Designing a minibinder against a bacterial DAGKc domain-containing protein

The target is a bacterial DAGKc domain-containing protein: MTTAAPTPLWLVVNPASGSNDENTTQTVTAALETRGWAVTRVIAFPDDPLPDPAMLDAAGVRQVAVYTGDGTINALVNGLAGWGGQVLVLPGGTMNLFPLRLHRSCDLDAILDIVAGGGAVARRPTSLRCPAGVAFGGLMVGPGTAWSRVRESMRSGELLTMAQEAVAALRETAAGPGVVIRNHRATREGGYPLVEIQPGEHGAEILGYYAEAPLDYAGQAWATLRRRFREGPHDKLGLSESFVIDSIDGSPLSCLIDGEPGECASGSRFVVEPCGVDLLATSHDF

The starting minibinder is: HHSMADFIKLFLFVLSSIYILIEFKRIYGDSEKAKKEYKKLHEKLFDGFDKLYRKIMYSRYVNR

Modelled complex:
Amino acid sequence: MTTAAPTPLWLVVNPASGSNDENTTQTVTAALETRGWAVTRVIAFPDDPLPDPAMLDAAGVRQVAVYTGDGTINALVNGLAGWGGQVLVLPGGTMNLFPLRLHRSCDLDAILDIVAGGGAVARRPTSLRCPAGVAFGGLMVGPGTAWSRVRESMRSGELLTMAQEAVAALRETAAGPGVVIRNHRATREGGYPLVEIQPGEHGAEILGYYAEAPLDYAGQAWATLRRRFREGPHDKLGLSESFVIDSIDGSPLSCLIDGEPGECASGSRFVVEPCGVDLLATSHDF
Amino acid sequence: HHSMADFIKLFLFVLSSIYILIEFKRIYGDSEKAKKEYKKLHEKLFDGFDKLYRKIMYSRYVNR
Repeated sequence: MTTAAPTPLWLVVNPASGSNDENTTQTVTAALETRGWAVTRVIAFPDDPLPDPAMLDAAGVRQVAVYTGDGTINALVNGLAGWGGQVLVLPGGTMNLFPLRLHRSCDLDAILDIVAGGGAVARRPTSLRCPAGVAFGGLMVGPGTAWSRVRESMRSGELLTMAQEAVAALRETAAGPGVVIRNHRATREGGYPLVEIQPGEHGAEILGYYAEAPLDYAGQAWATLRRRFREGPHDKLGLSESFVIDSIDGSPLSCLIDGEPGECASGSRFVVEPCGVDLLATSHDF
Repeated sequence: HHSMADFIKLFLFVLSSIYILIEFKRIYGDSEKAKKEYKKLHEKLFDGFDKLYRKIMYSRYVNR
């Protein structure tokens, strides 16, 4: 038996999120402690403030685990920019975009086995900065982001709300003010209802998705949809480390930042830059 | 890949889910057993919607 002391670690949880209760916290703590960590503090966000670098350095802690949904992970990672320690992102939410990017898995025990076995690598993956925040998993811009409200209404199960939000989202996607990349040589009339931005090592890939014009209305619309399902229409709008998005009518840009709704002004600048703190990754292909 | 077809699928899924839930209540009523089955049906419909939603909105992370 080795006599190595366990690695001290703070654990961030969000008990207000769904199934993240006290039993879950105890299970995650035990999973860490059986693998060589010592959980010296549990932070229950938002009741407890998220740790900052000064708090962690004063406590002599060089690793923080976060077992939450993507919103809290995003807030923690952004707040730790410039910190010299490491963040262990764990799948504690329903979407789990962060854990899927870093681990390609939502299996807590499998992730912890790899990290404890020395198979994780500290990385600073690219992120997307804009005035509404910093996206790690991805950024969506345009009126088509209204579909996030439809998802929440489907979760709630309130039938009138589901109908109202679905009609509103379809209306916004079809007829809302589109967005454009400023100074792009080719533009689509009316802009794009949805722009997807994916960070990469050489800049952001920017895809503009548009509505196809209906050929016929009544019975032909469904047949047209089925034929185009395999290769949906989009324009590749560039590979850039910095760019500006405008709405066609100057109205604010609706955004999804790691799946969370946000808003920024028309003419806002978007910048690709590395994550400001080391993240432990168990997948090699992100 | 995203297209208007994908958003129409989301819309039709919601309408179909509403219809299914309304018909379930009409046929099976409000007993405690019916309420439990209604909740299971709703959860299954949400899971189906969420799978389609994630495929459309977050294809980079779902399709890798």

All structures and outcomes here are computed predictions, and none has been checked by experiment.

What happens with F46V and M57V, both in the binder's second helix? F46 rests against target R151, M154 and R155, and M57 against target M140 and L194.

Result: The variant scores below the starting design, which remains the parent sequence, the one that further edits build on. V46 loses target R151 and V57 loses L194. Valine may be too short at either site.

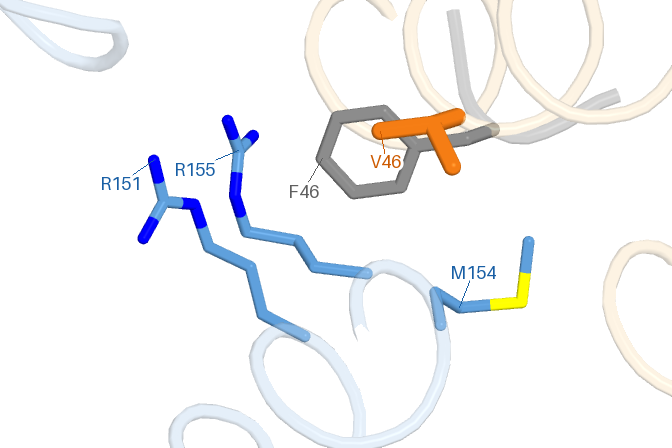
F46V beside target R151, M154 and R155, with the old side chain gray, the new one orange and target residues blue. Here and below, any dashes link polar atoms that lie close in one sampled model; the description keeps to bonds found in a majority of the models.

How does the binder fare with F11S and Y53R? F11, in the first helix, covers target A166, V167 and L170. Y53, in the second, lies against target W147, S148 and R151.

Result: It scores far below the parent sequence and cannot be reliably placed on the target. Removing an aromatic ring from each helix probably costs important packing.

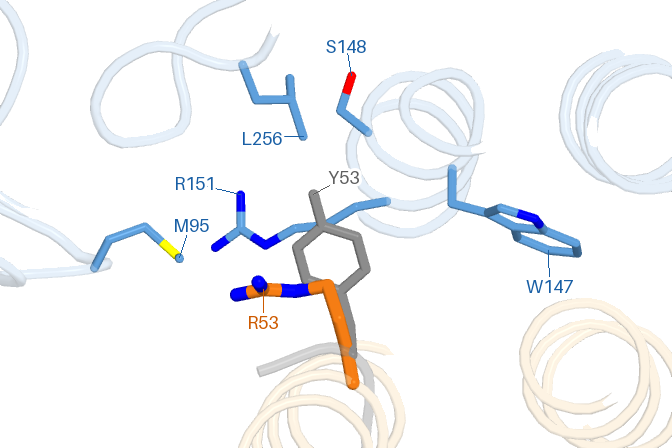
Y53R laid onto the parent sequence's pose, near target W147, S148 and R151.

What does R54Q do alone? In the second helix, R54 touches target M95 and hydrogen-bonds to its backbone.

Result: This variant scores above the parent sequence, and R54Q is carried forward. Q54 still touches M95 but lacks that hydrogen bond, so the contacts offer no clear explanation for the gain.

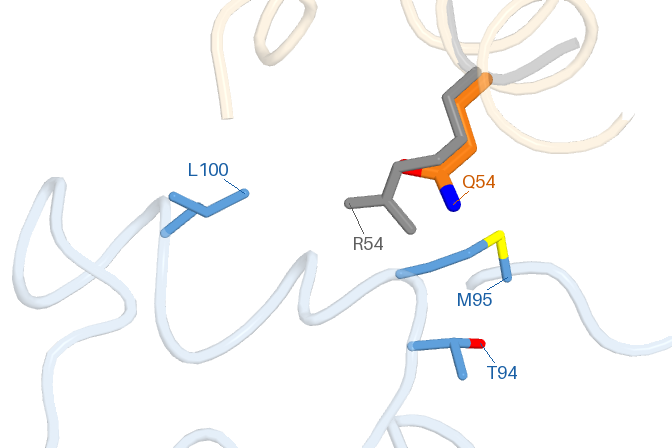
R54Q beside target T94, M95 and L100.

What about M4W with F46E? M4, early in the first helix, meets target T173 and A174, while F46 spans target R151, M154 and R155.

Result: The pair scores below the parent sequence. W4 adds contacts with target L170, A211 and A213. E46 forms a salt bridge with R155 but gives up R151 and M154, and binder H42 loses its hydrogen bond to the R155 backbone. These losses may outweigh the additions.

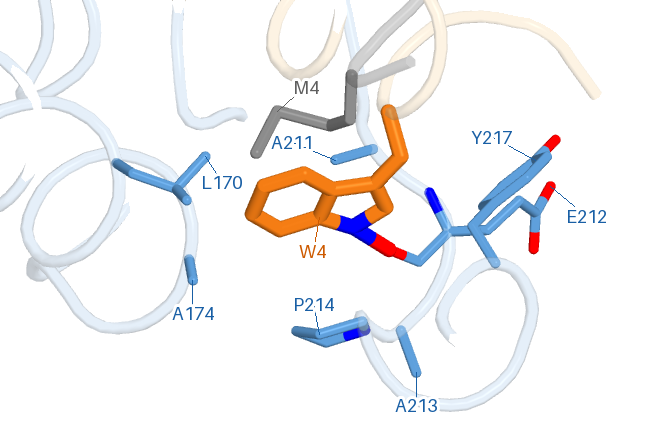
M4W among target L170, A174, A211 and A213.

How do H42N and F49V, both in the second helix, compare? H42 hydrogen-bonds to the backbone of target M154 and R155 and touches G157. F49 sits against target V150, R151 and M154.

Result: They score far below the parent sequence, with no dependable binding pose. Both replacements are smaller and may fall short of the target, though either could be responsible.

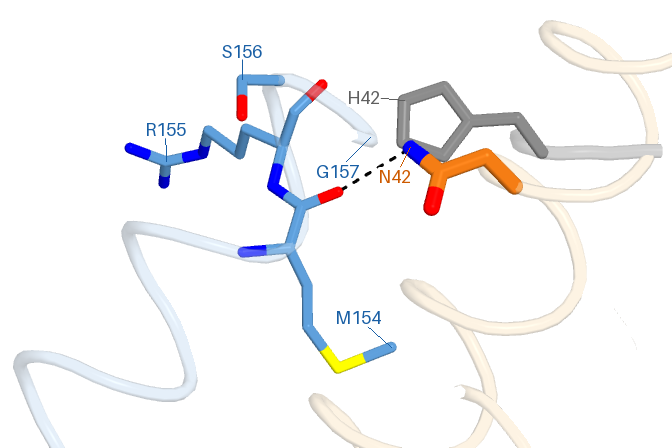
H42N near target M154, R155 and G157.

What follows from L10I and F49Y? L10, in the first helix, touches target W147, and F49 contacts target V150, R151 and M154.

Result: The variant scores far below the parent sequence. Both positions keep their partners, and Y49 adds a hydrogen bond to the W147 backbone, so the contacts do not explain the drop. Burying a hydroxyl may be costly, as may placing a beta-branched isoleucine in a helix.

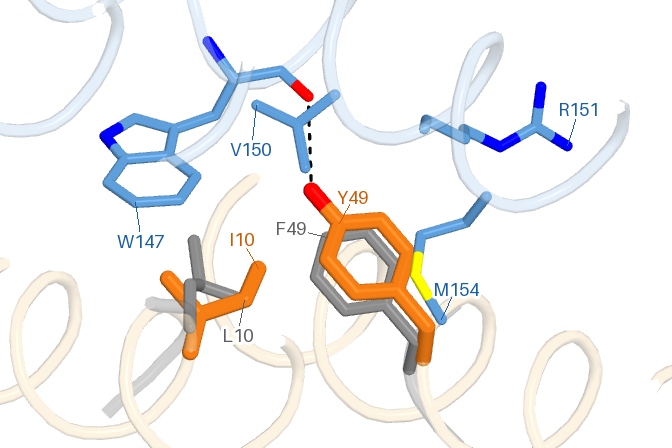
F49Y and L10I with target W147, V150, R151 and M154.

What is the effect of F46Q by itself? The ring being replaced lies across target R151, M154 and R155.

Result: This edit scores far below the parent sequence. Q46 retains only R155, and binder H42 again loses its bond to that residue's backbone. Valine, glutamate and glutamine all cover less of this patch, suggesting that it suits a broad ring lying on methionine and the arginines' hydrocarbon stems.

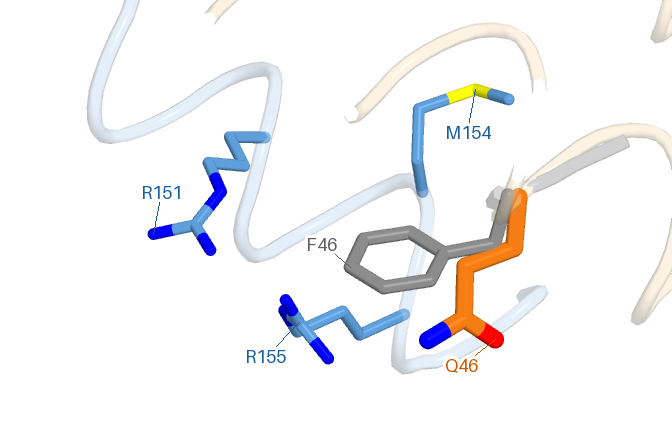
F46Q against target R151, M154 and R155.

Where do F49Q and Q54V leave the design? F49 meets target V150, R151 and M154, and Q54 leans on target M95.

Result: It scores far below the parent sequence, and its placement becomes uncertain. A polar amide probably suits the greasy site at binder position 49 poorly, although V54 may contribute.

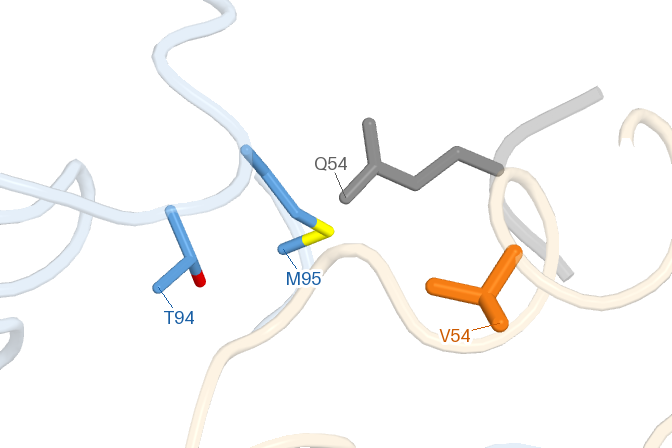
Q54V laid onto the parent sequence's pose, beside target T94 and M95.

How does M57N fare? In the parent sequence, M57 reaches from the end of the second helix to target L194.

Result: The variant scores far below the parent sequence. N57 only grazes target M140 and L256, the binder shifts, and its Y58, R60 and Y61 lose contacts with target M95, Q198 and L100, respectively. A long nonpolar side chain seems to seat this end of the binder.

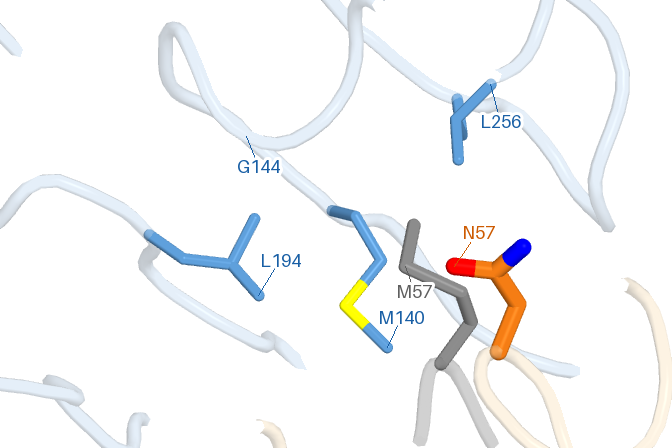
M57N among target M140, L194 and L256.

What does Y53D do alone? The tyrosine rests on target W147, S148 and R151.

Result: Aspartate scores far below the parent sequence and yields no trustworthy pose. A negative charge near R151 might look attractive, but apparently cannot replace the ring's packing.

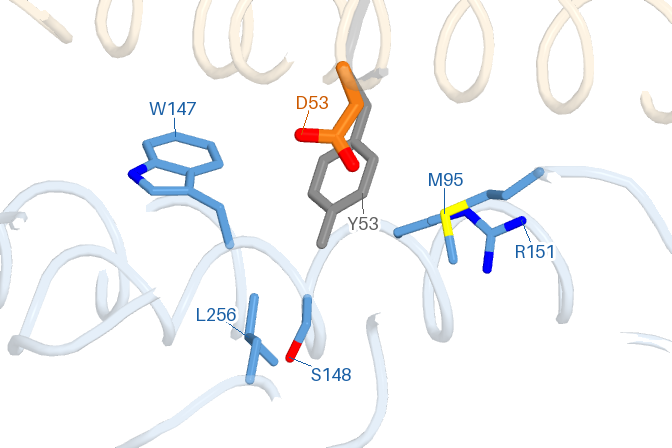
Y53D laid onto the parent sequence's pose, near target W147, S148 and R151.

What about A5E and K9A in the first helix? Neither A5 nor K9 touches the target consistently in the parent sequence.

Result: Together they score above the parent sequence, and both are kept. The new residues make no lasting target contact either. Alanine's preference for helices or the binder's reduced positive charge might help, but the two edits cannot be separated.

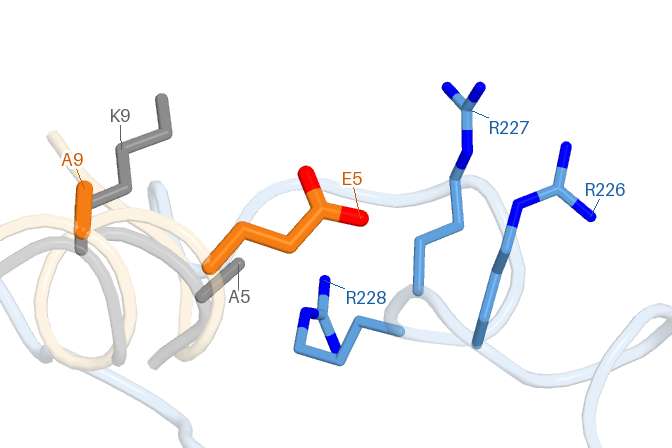
A5E and K9A with target R226, R227 and R228.

What comes of Y53Q and Y61D? Y53 covers target W147, S148 and R151. Y61, in the binder's tail, touches target L100, R101 and G137 and hydrogen-bonds to the G137 backbone.

Result: This pair scores far below the parent sequence. Q53 bonds to the W147 backbone but packs only against R151, and D61 has no persistent partner. Lost aromatic surface is a likely cause, consistent with the other edits at position 53.

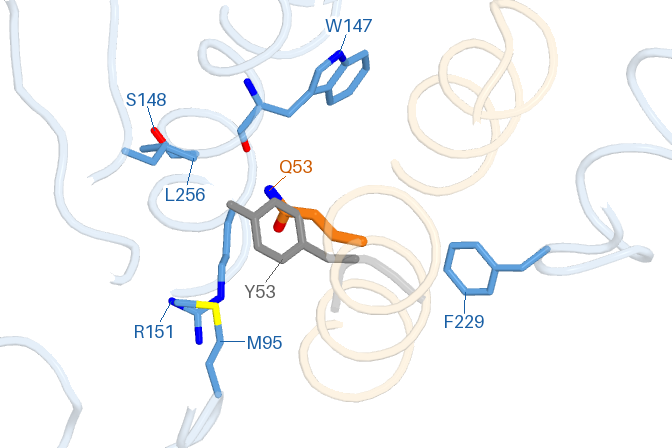
Y53Q beside target W147, S148 and R151.

How do F7N and Y61W compare? F7, in the first helix, contacts target W147, T173 and L194, while Y61 meets target L100, R101 and G137.

Result: They score below the parent sequence. N7 keeps W147 and T173 and hydrogen-bonds to W147, but loses L194. W61 lies against target L97, G137 and G138 without the tyrosine's backbone bond. Either reduced packing at position 7 or the rearranged tail could account for the decline.

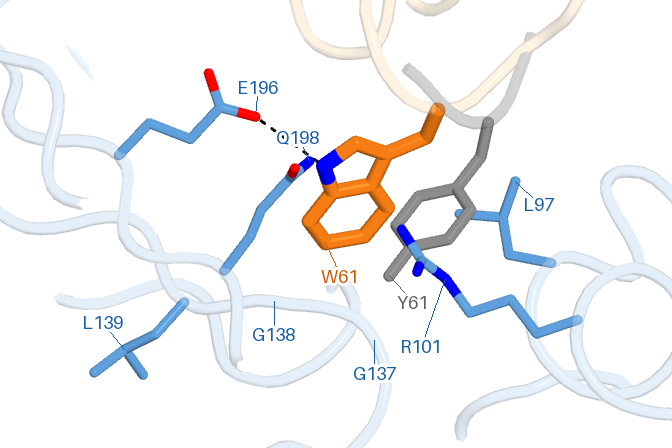
Y61W among target L97, R101, G137 and G138.

What happens with K40E and Q54K in the second helix? K40 has no regular target contact. In the current parent sequence, Q54 touches target M95 and hydrogen-bonds to the backbone of target T94.

Result: The variant scores above the parent sequence, and both edits are carried forward. K54 keeps both interactions despite the nearby positive charge of target R151, while E40 stays out of contact. Binder M57 gains target W147, and binder S59 and R60 gain hydrogen bonds to target E196 and the G137 backbone. A better-seated tail may explain the gain, but neither edit can be credited alone.

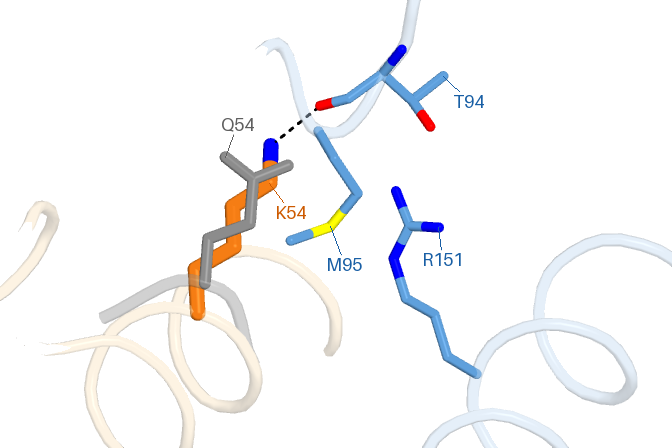
Q54K near target T94, M95 and R151.

What do F11I and I18V do to the first helix? F11 covers target A166, V167 and L170, and I18 meets target M162 and A163.

Result: The design scores far below the parent sequence. I11 keeps the same partners, but V18 loses A163. Binder M4 also loses target L170 and A174, and binder I22 loses target L159. Smaller side chains may loosen the fit along the whole helix.

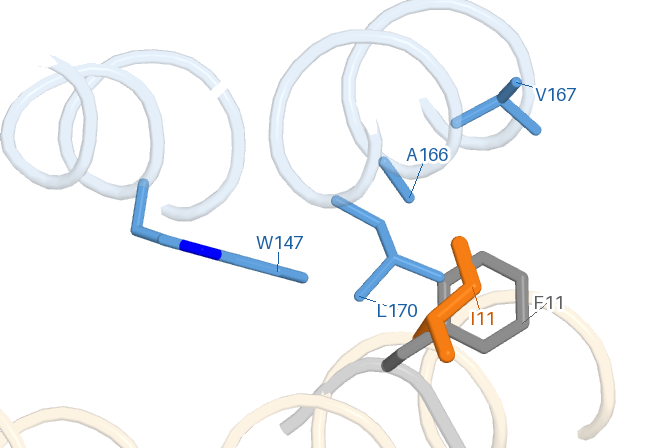
F11I against target A166, V167 and L170.

How does F11W fare with L21I? F11 lies on target A166, V167 and L170, while L21, further along the first helix, touches target L159.

Result: This variant scores far below the parent sequence. Both new residues retain their partners, while target L159 gains binder I18 and loses binder I22. These contacts explain little; the larger ring or the branching of isoleucine may fit less well.

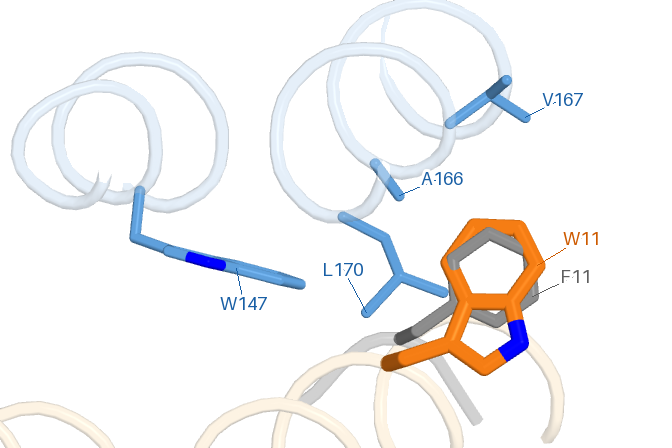
F11W against target A166, V167 and L170.

The best design overall carries A5E, K9A, K40E and R54K, the last by way of glutamine. It scores far above the starting design, and its interface is predicted with confidence.

Its sequence is: HHSMEDFIALFLFVLSSIYILIEFKRIYGDSEKAKKEYKELHEKLFDGFDKLYKKIMYSRYVNR

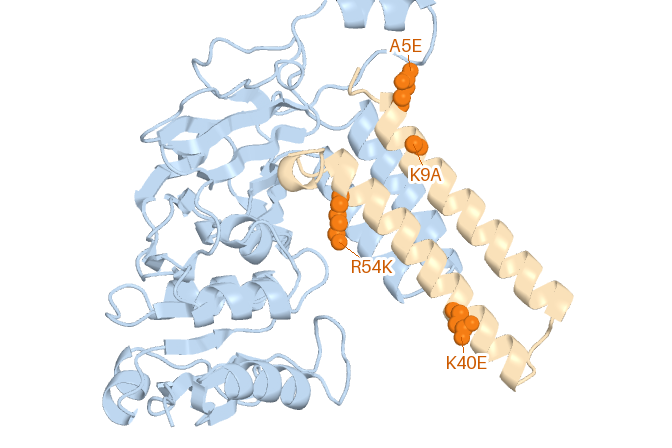
The final complex, with the target pale blue, the binder pale orange and the side chains changed by A5E, K9A, K40E and R54K as orange spheres.

Against this target, the predictions favor two helices presenting a broad, largely nonpolar face. On the binder's first helix, F7 and L10 meet target W147, F11 covers target A166, V167 and L170, and aliphatic V14, I18, L21 and I22 continue along the surface around target M162 and L159. On the second, the predictions favor aromatic F46, F49 and Y53 along target W147 to R155, and a long nonpolar M57 near target L194. Single edits support positions 46, 53 and 57 most directly, while the evidence for 7, 11 and 49 comes from pairs.

Around this core, the favored design keeps binder H42 bonded to the target backbone, D50 paired with target R151, and Y61 in the tail. Binder position 54 accepts glutamine or lysine beside target M95, and positions 5, 9 and 40 leave room to adjust charge. The predictions argue against shrinking the core side chains or trading their packing for a hydrogen bond or salt bridge, and even conservative pairs of edits in the core score far below the parent sequence.